Client: The target is a HEPN domain-containing protein from an unclassified Cellulomonas: MTPARRTELSRMVTAGELEQVPVDPVVCRTMVEQARRHGRTAAAGRDLGDQEGAFQLAYDGCRKVALALVLAFGVRPSGDRGHHADTFAAAAAILRNHSTQVGVRQSLDDAADLRFARSGAEYRAEVVSADTVDDALAILDELLAGLEPVMERRLSAT
The starting minibinder is: MLTRAERERLAREYLPQIVSLFAQWLASGRRDGDLMFRLRRRLRQHLLVTAPWPDIEVHNGDDSNFYVRRRGRWVAVLWEEAAEVTIRVYGQ

Folding the sequences together gives this model.
Amino acid sequence: MTPARRTELSRMVTAGELEQVPVDPVVCRTMVEQARRHGRTAAAGRDLGDQEGAFQLAYDGCRKVALALVLAFGVRPSGDRGHHADTFAAAAAILRNHSTQVGVRQSLDDAADLRFARSGAEYRAEVVSADTVDDALAILDELLAGLEPVMERRLSAT
Amino acid sequence: MLTRAERERLAREYLPQIVSLFAQWLASGRRDGDLMFRLRRRLRQHLLVTAPWPDIEVHNGDDSNFYVRRRGRWVAVLWEEAAEVTIRVYGQ
């Protein structure tokens, strides 16, 4: 398990996509709690008819729980722009060596794919469907269930 | 943890959705990002219950195909031919 994790995370750091940072367990746990609150608020917003708002909050929740895991491993995406793809890719690399659930890696790939629905709405005035909002909320729940235990085991080992 | 019967039931549930979403996405001129997201997720869901491997990647192909790779090898292909949508899973 070690060579695959070492290869991809190390490659990303060497390529300048990630940078090493000190681990702050309070920040990691706070981001998970923020993601959880975003999920609850997004579900309420969907129920009130704000589907685009619900989608954006659910997506941001997915990003935050993935980032919390990445931060727990002492790295973050480089630069001020905050490359979301690098966050999901780094989280996926971590899970290859620490995965305890079938399908969590696929949930990360689904989260990264949410950008396709975002891009259509931003550039072509396309509407995010109710099914996509429901999927974004489900993906967030899957990531919270799958990534938080890995994060906590990492933080506890330190 | 899913039983074999539960996996088979879910696979039968997901497959018509994949076919329908792919047809709709093709009809949109391959431009609808919402449909593409939903299609790719349903494909992952179907493959997760039919081929429960953790390292499945879904890619858009150059020929408006979708293909699935695992460790650099193709394990499934989704394509349209003669107005029919086909999925083929290799190695199983």
Where do they meet?

Consultant: Mainly on a helical target surface where acidic D109, D110, D113, D131 and D135 surround hydrophobic L114 and I139, with F116 and the loop around S129 nearby. The binder presents its arginine-rich second helix. All structures and binding effects here come from computation, not measurement.

Client: What about mutating the binder with D32E+D55Q+I56L?

Consultant: D32 lies near the target's like-charged E126, D55 forms salt bridges with target R96 and R105, and I56 grazes the surface. Predicted binding is about unchanged, so the start remains the parent. Q55 loses the salt bridges, suggesting they are dispensable.

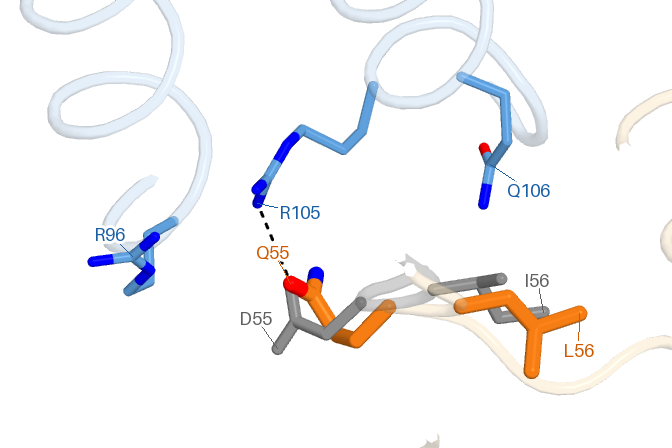
D55Q+I56L near target R96, R105 and Q106, with old side chains gray, new ones orange and target residues blue. Each close-up shows one of several predicted models, with close polar atoms joined by dashes; the description keeps to bonds found in a majority of the models.

Client: And F22W+W53F+H59V?

Consultant: Only loop residue W53 reaches the target, brushing Q106. This candidate is expected to be a stronger binder and becomes the parent. None of the new side chains makes steady contact, so the interface doesn't explain the gain.

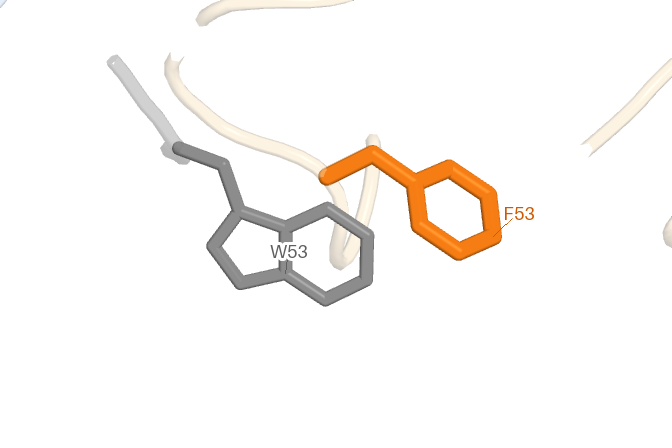
W53F in overlaid designs, with no target residue close enough to draw.

Client: L10K+I56P+L78P+E81R?

Consultant: I56 skims target Q106 and D109, while the others have no lasting contact. Again a stronger binder is expected, and these mutations carry forward. The new residues stay clear of the target, though binder R44 gains a hydrogen bond to Q106's backbone. The prolines may stiffen their loops, but no mutation is tested alone.

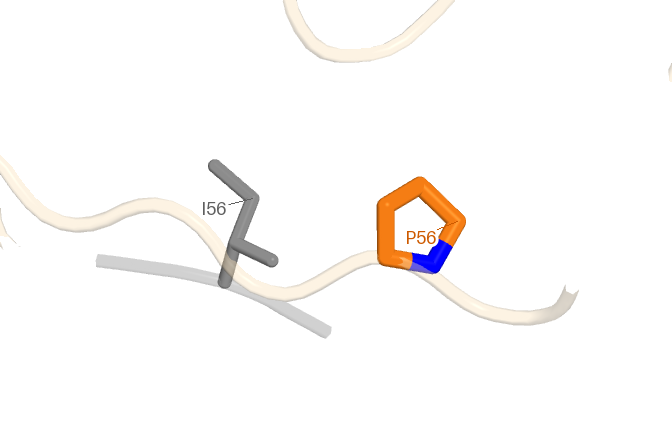
I56P in overlaid designs, with no target residue in drawing range.

Client: D32L+G33L+R44H+W74Q?

Consultant: D32 neighbors target E126, to which G33's backbone hydrogen-bonds. R44 engages target Q106 and D110, and W74 grazes R96. The candidate is expected to be a far weaker binder, with no reliable placement on the target. Histidine lacks arginine's reach and dependable charge, and leucine may crowd glycine's spot.

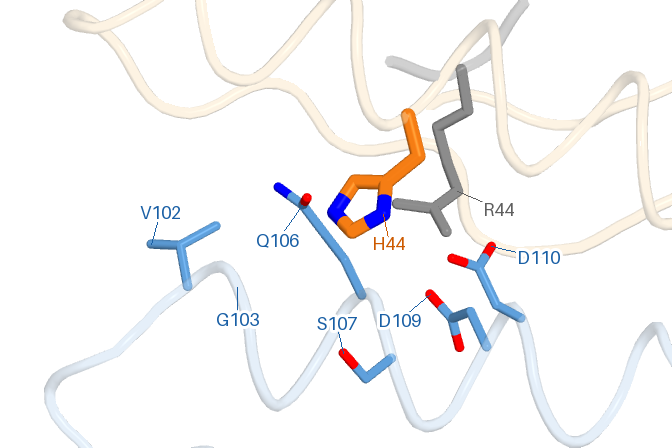
R44H in overlaid designs, near target Q106, D109 and D110.

Client: R38Q+R41Y+R42K+R44Y?

Consultant: These helix arginines pair with target D131, D110 and D135. We expect a far weaker binder, and the model settles on no convincing complex. Stripping so much positive charge from opposite an acidic surface is the likely cause.

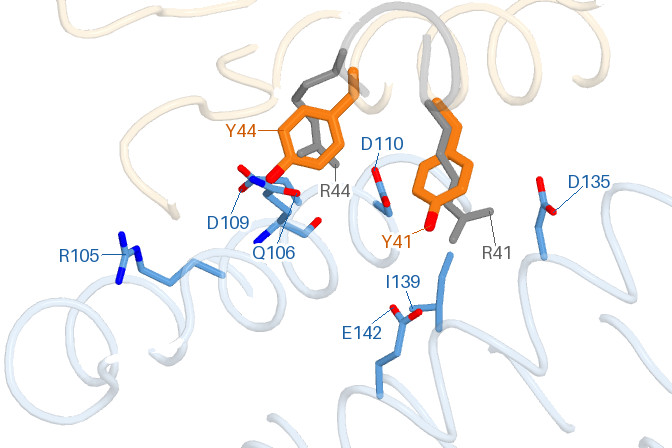
R41Y+R44Y in overlaid designs, near target D110, D135 and E142.

Client: G33M+D34Y+R42K+W74Q?

Consultant: G33 hydrogen-bonds to target E126, D34 to S129 and T132. R42 pairs with target D135, and W74 barely reaches R96. A much weaker binder is expected. Y34 rests against target F55, A117 and V128 without aspartate's hydrogen bonds, and K42 loses the salt bridge. Bulk at the helix's start may disturb its seating.

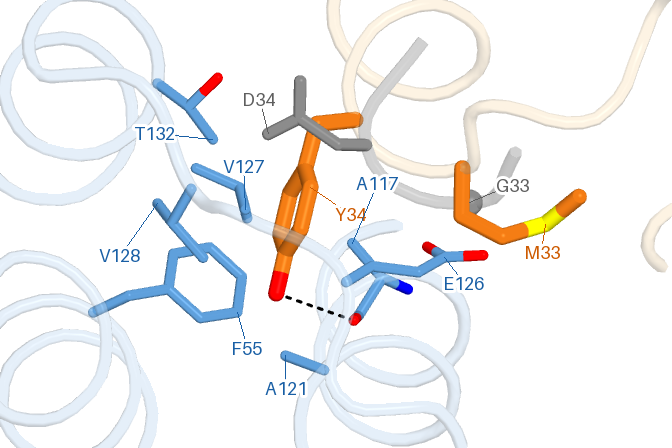
D34Y+G33M near target F55, A117, V128 and T132.

Client: R40G alone?

Consultant: R40 forms a salt bridge with target D113 and lies against F116, near like-charged R115. This single mutation is expected to make a far weaker binder. Glycine supplies neither charge nor packing, and binder R42 also loses target D135. The missing side chain probably matters, and glycine may loosen the helix too.

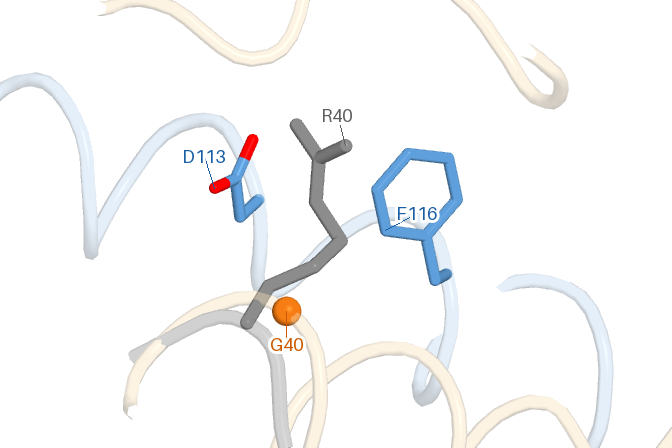
R40G beside target D113 and F116.

Client: D32Y+R40K+V59I+D63G?

Consultant: Besides the D32 and R40 contacts already described, V59 now sits against target D109, while D63 pairs with target R115 and touches F116. The expectation is a weaker binder. Y32 reaches F116, and K40 keeps D113 but leaves F116. G63 gives up its salt bridge. These losses may outweigh the tyrosine's new packing.

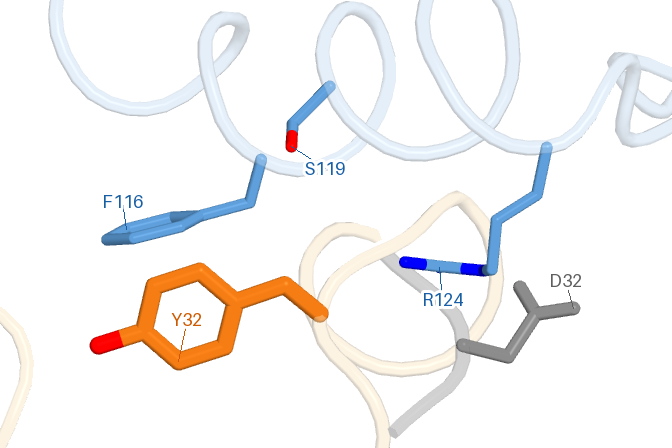
D32Y in overlaid designs, near target F116, S119 and R124.

Client: R38H+R44K+L48V+D63T?

Consultant: R38 engages target S129, D131 and T132, R44 holds Q106 and D110, L48 leans on Q106, and D63 pairs with R115. This too is expected to be a weaker binder. K44 still forms salt bridges, but H38 and T63 lose theirs, and V48 falls short of the target. Reduced charge pairing and reach could both contribute.

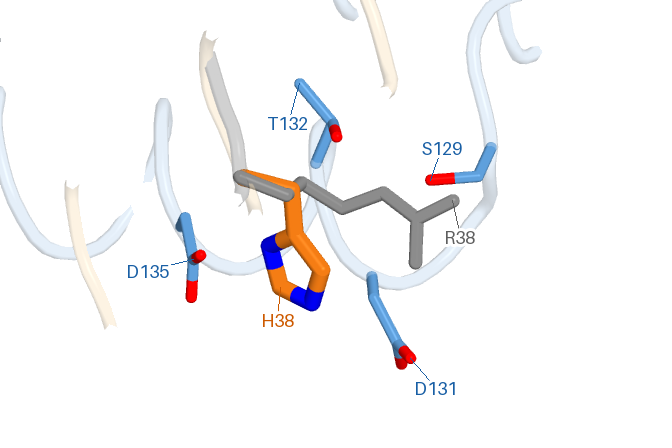
R38H near target S129, D131, T132 and D135.

Client: D34K+N60M+W74E?

Consultant: D34 hydrogen-bonds to target S129 and T132, N60 does so to D109 and D113, and W74 brushes R96. A far weaker binder is expected. The binder shifts, K34 moves toward target A117 and S119, and M60 loses contact. Losing both polar anchors plausibly explains the movement.

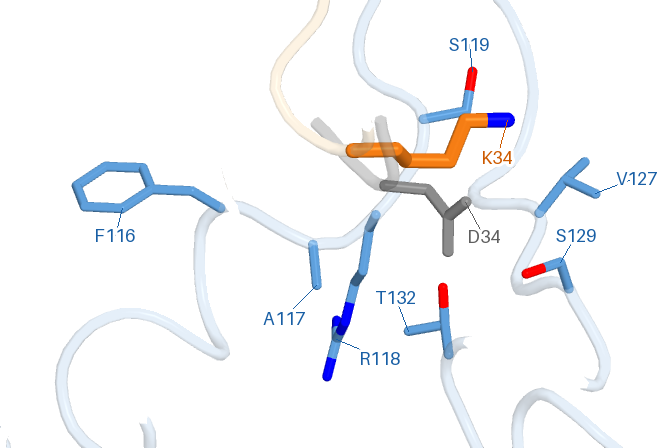
D34K near target F116, A117, S119, S129 and T132.

Client: A76P?

Consultant: A76, in the binder's third strand, has no steady target contact. The candidate is expected to be a stronger binder and takes over as parent. P76 stays off the target too, but binder R41 regains a salt bridge with target E142 and R40 packs against D113, while some hydrogen bonds go. The benefit is presumably indirect, perhaps through backbone shape.

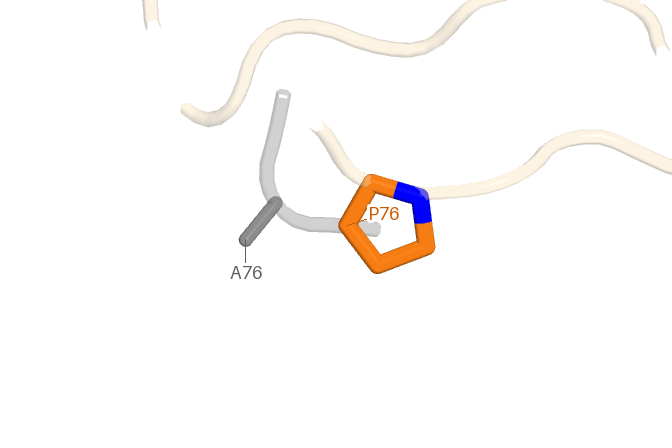
A76P, with no target residue near enough to show.

Client: F37H+R41H+R42Q+D63K?

Consultant: F37 nestles against target L114, T132 and I139. R41 pairs with target D110, D135 and E142, R42 shares D135, and D63 now just grazes R96. We expect a much weaker binder, with no trustworthy docking arrangement. Hydrophobic packing and charge pairing probably suffer together.

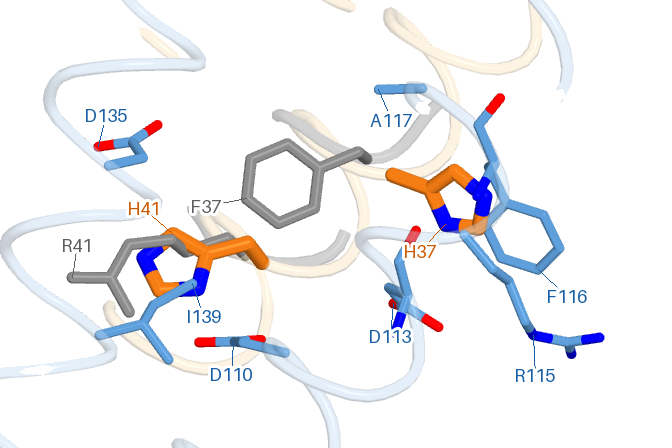
F37H+R41H in overlaid designs, near target D110, D113, D135 and I139.

Client: M36L+R41N+D62E+S64P?

Consultant: M36 rests on target F116, and R41 spans the acidic cluster. D62's backbone hydrogen-bonds to target R96, and S64 bonds to D109. This is expected to be a far weaker binder, and its position is uncertain. Asparagine cannot replace R41's salt bridges, though proline may also disrupt the strand.

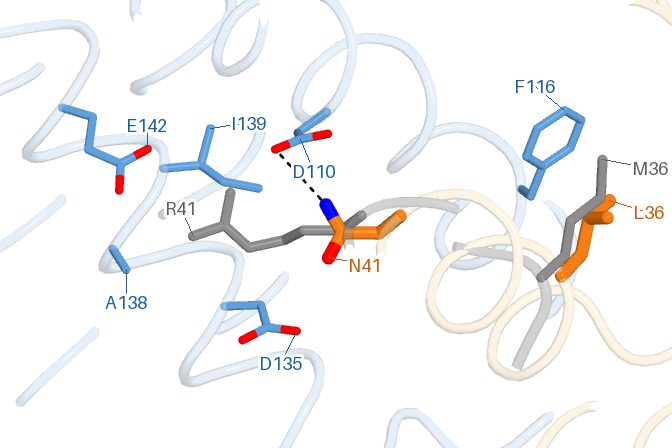
R41N+M36L near target D110, F116, D135 and E142.

Client: M36R?

Consultant: M36's partner is target F116. The candidate is expected to be about as strong a binder as the parent, which stays. R36 also packs against that ring, suggesting that another long side chain can serve even when charged.

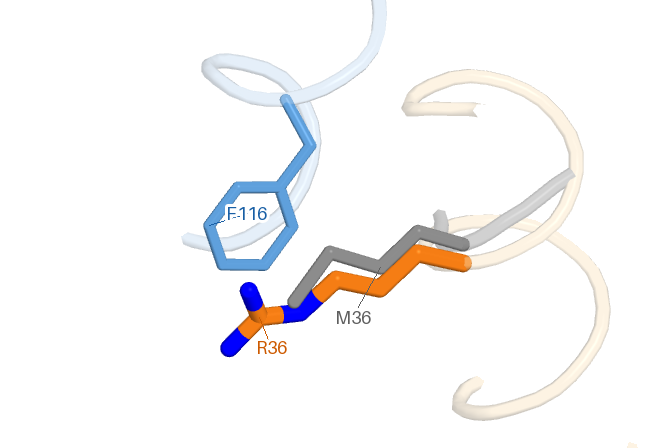
M36R beside target F116.

Client: D34Y+F37H+R42E+S64A?

Consultant: D34 bonds to target S129 and T132, F37 covers L114 and I139, R42 pairs with D135, and S64 bonds to D109. A far weaker binder is expected, with no dependable complex. Glutamate would likely repel D135, while the other mutations sacrifice hydrogen bonds or hydrophobic character.

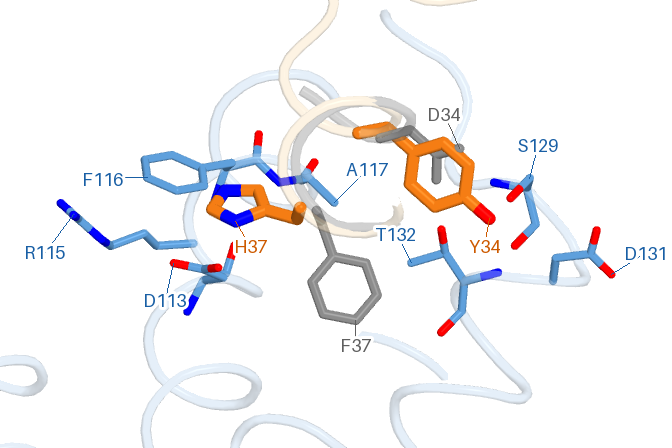
F37H+D34Y in overlaid designs, near target D113, F116, S129 and T132.

Client: Which design comes out best?

Consultant: The one carrying L10K+F22W+W53F+I56P+H59V+A76P+L78P+E81R. It is expected to be a far stronger binder than the start, with a confidently modelled interface. Its sequence is: MLTRAERERKAREYLPQIVSLWAQWLASGRRDGDLMFRLRRRLRQHLLVTAPFPDPEVVNGDDSNFYVRRRGRWVPVPWERAAEVTIRVYGQ

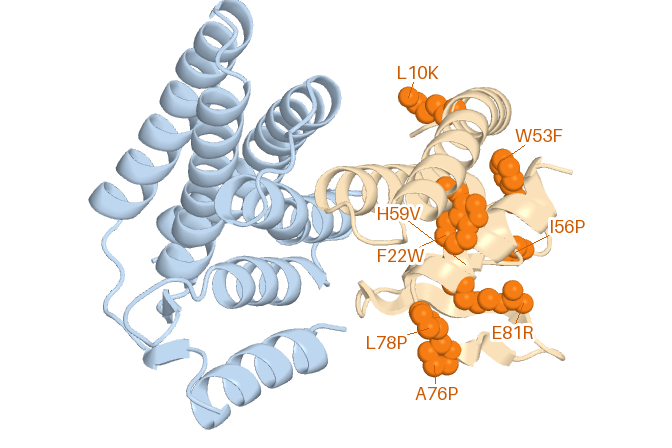
The final complex, with target pale blue, binder pale orange and side chains changed from the start as orange spheres.

Client: What does this target want from a binder?

Consultant: The predictions favor keeping the binder's second helix intact, with long, positive side chains at 38, 40, 41, 42 and 44 facing the target's acids. They favor hydrophobic F37 against target L114 and I139, and small, polar D34 bonding to S129 and T132. Position 36 accepts methionine or arginine against target F116, and binder residues 60 to 64 add hydrogen bonds alongside.

The predictions disfavor shortening or neutralizing those arginines, adding bulk at 33 or 34, and putting histidine at 37. Only R40's importance is isolated, since the rest is inferred from combined mutations. The predicted gains all come from positions that had little or no target contact when mutated.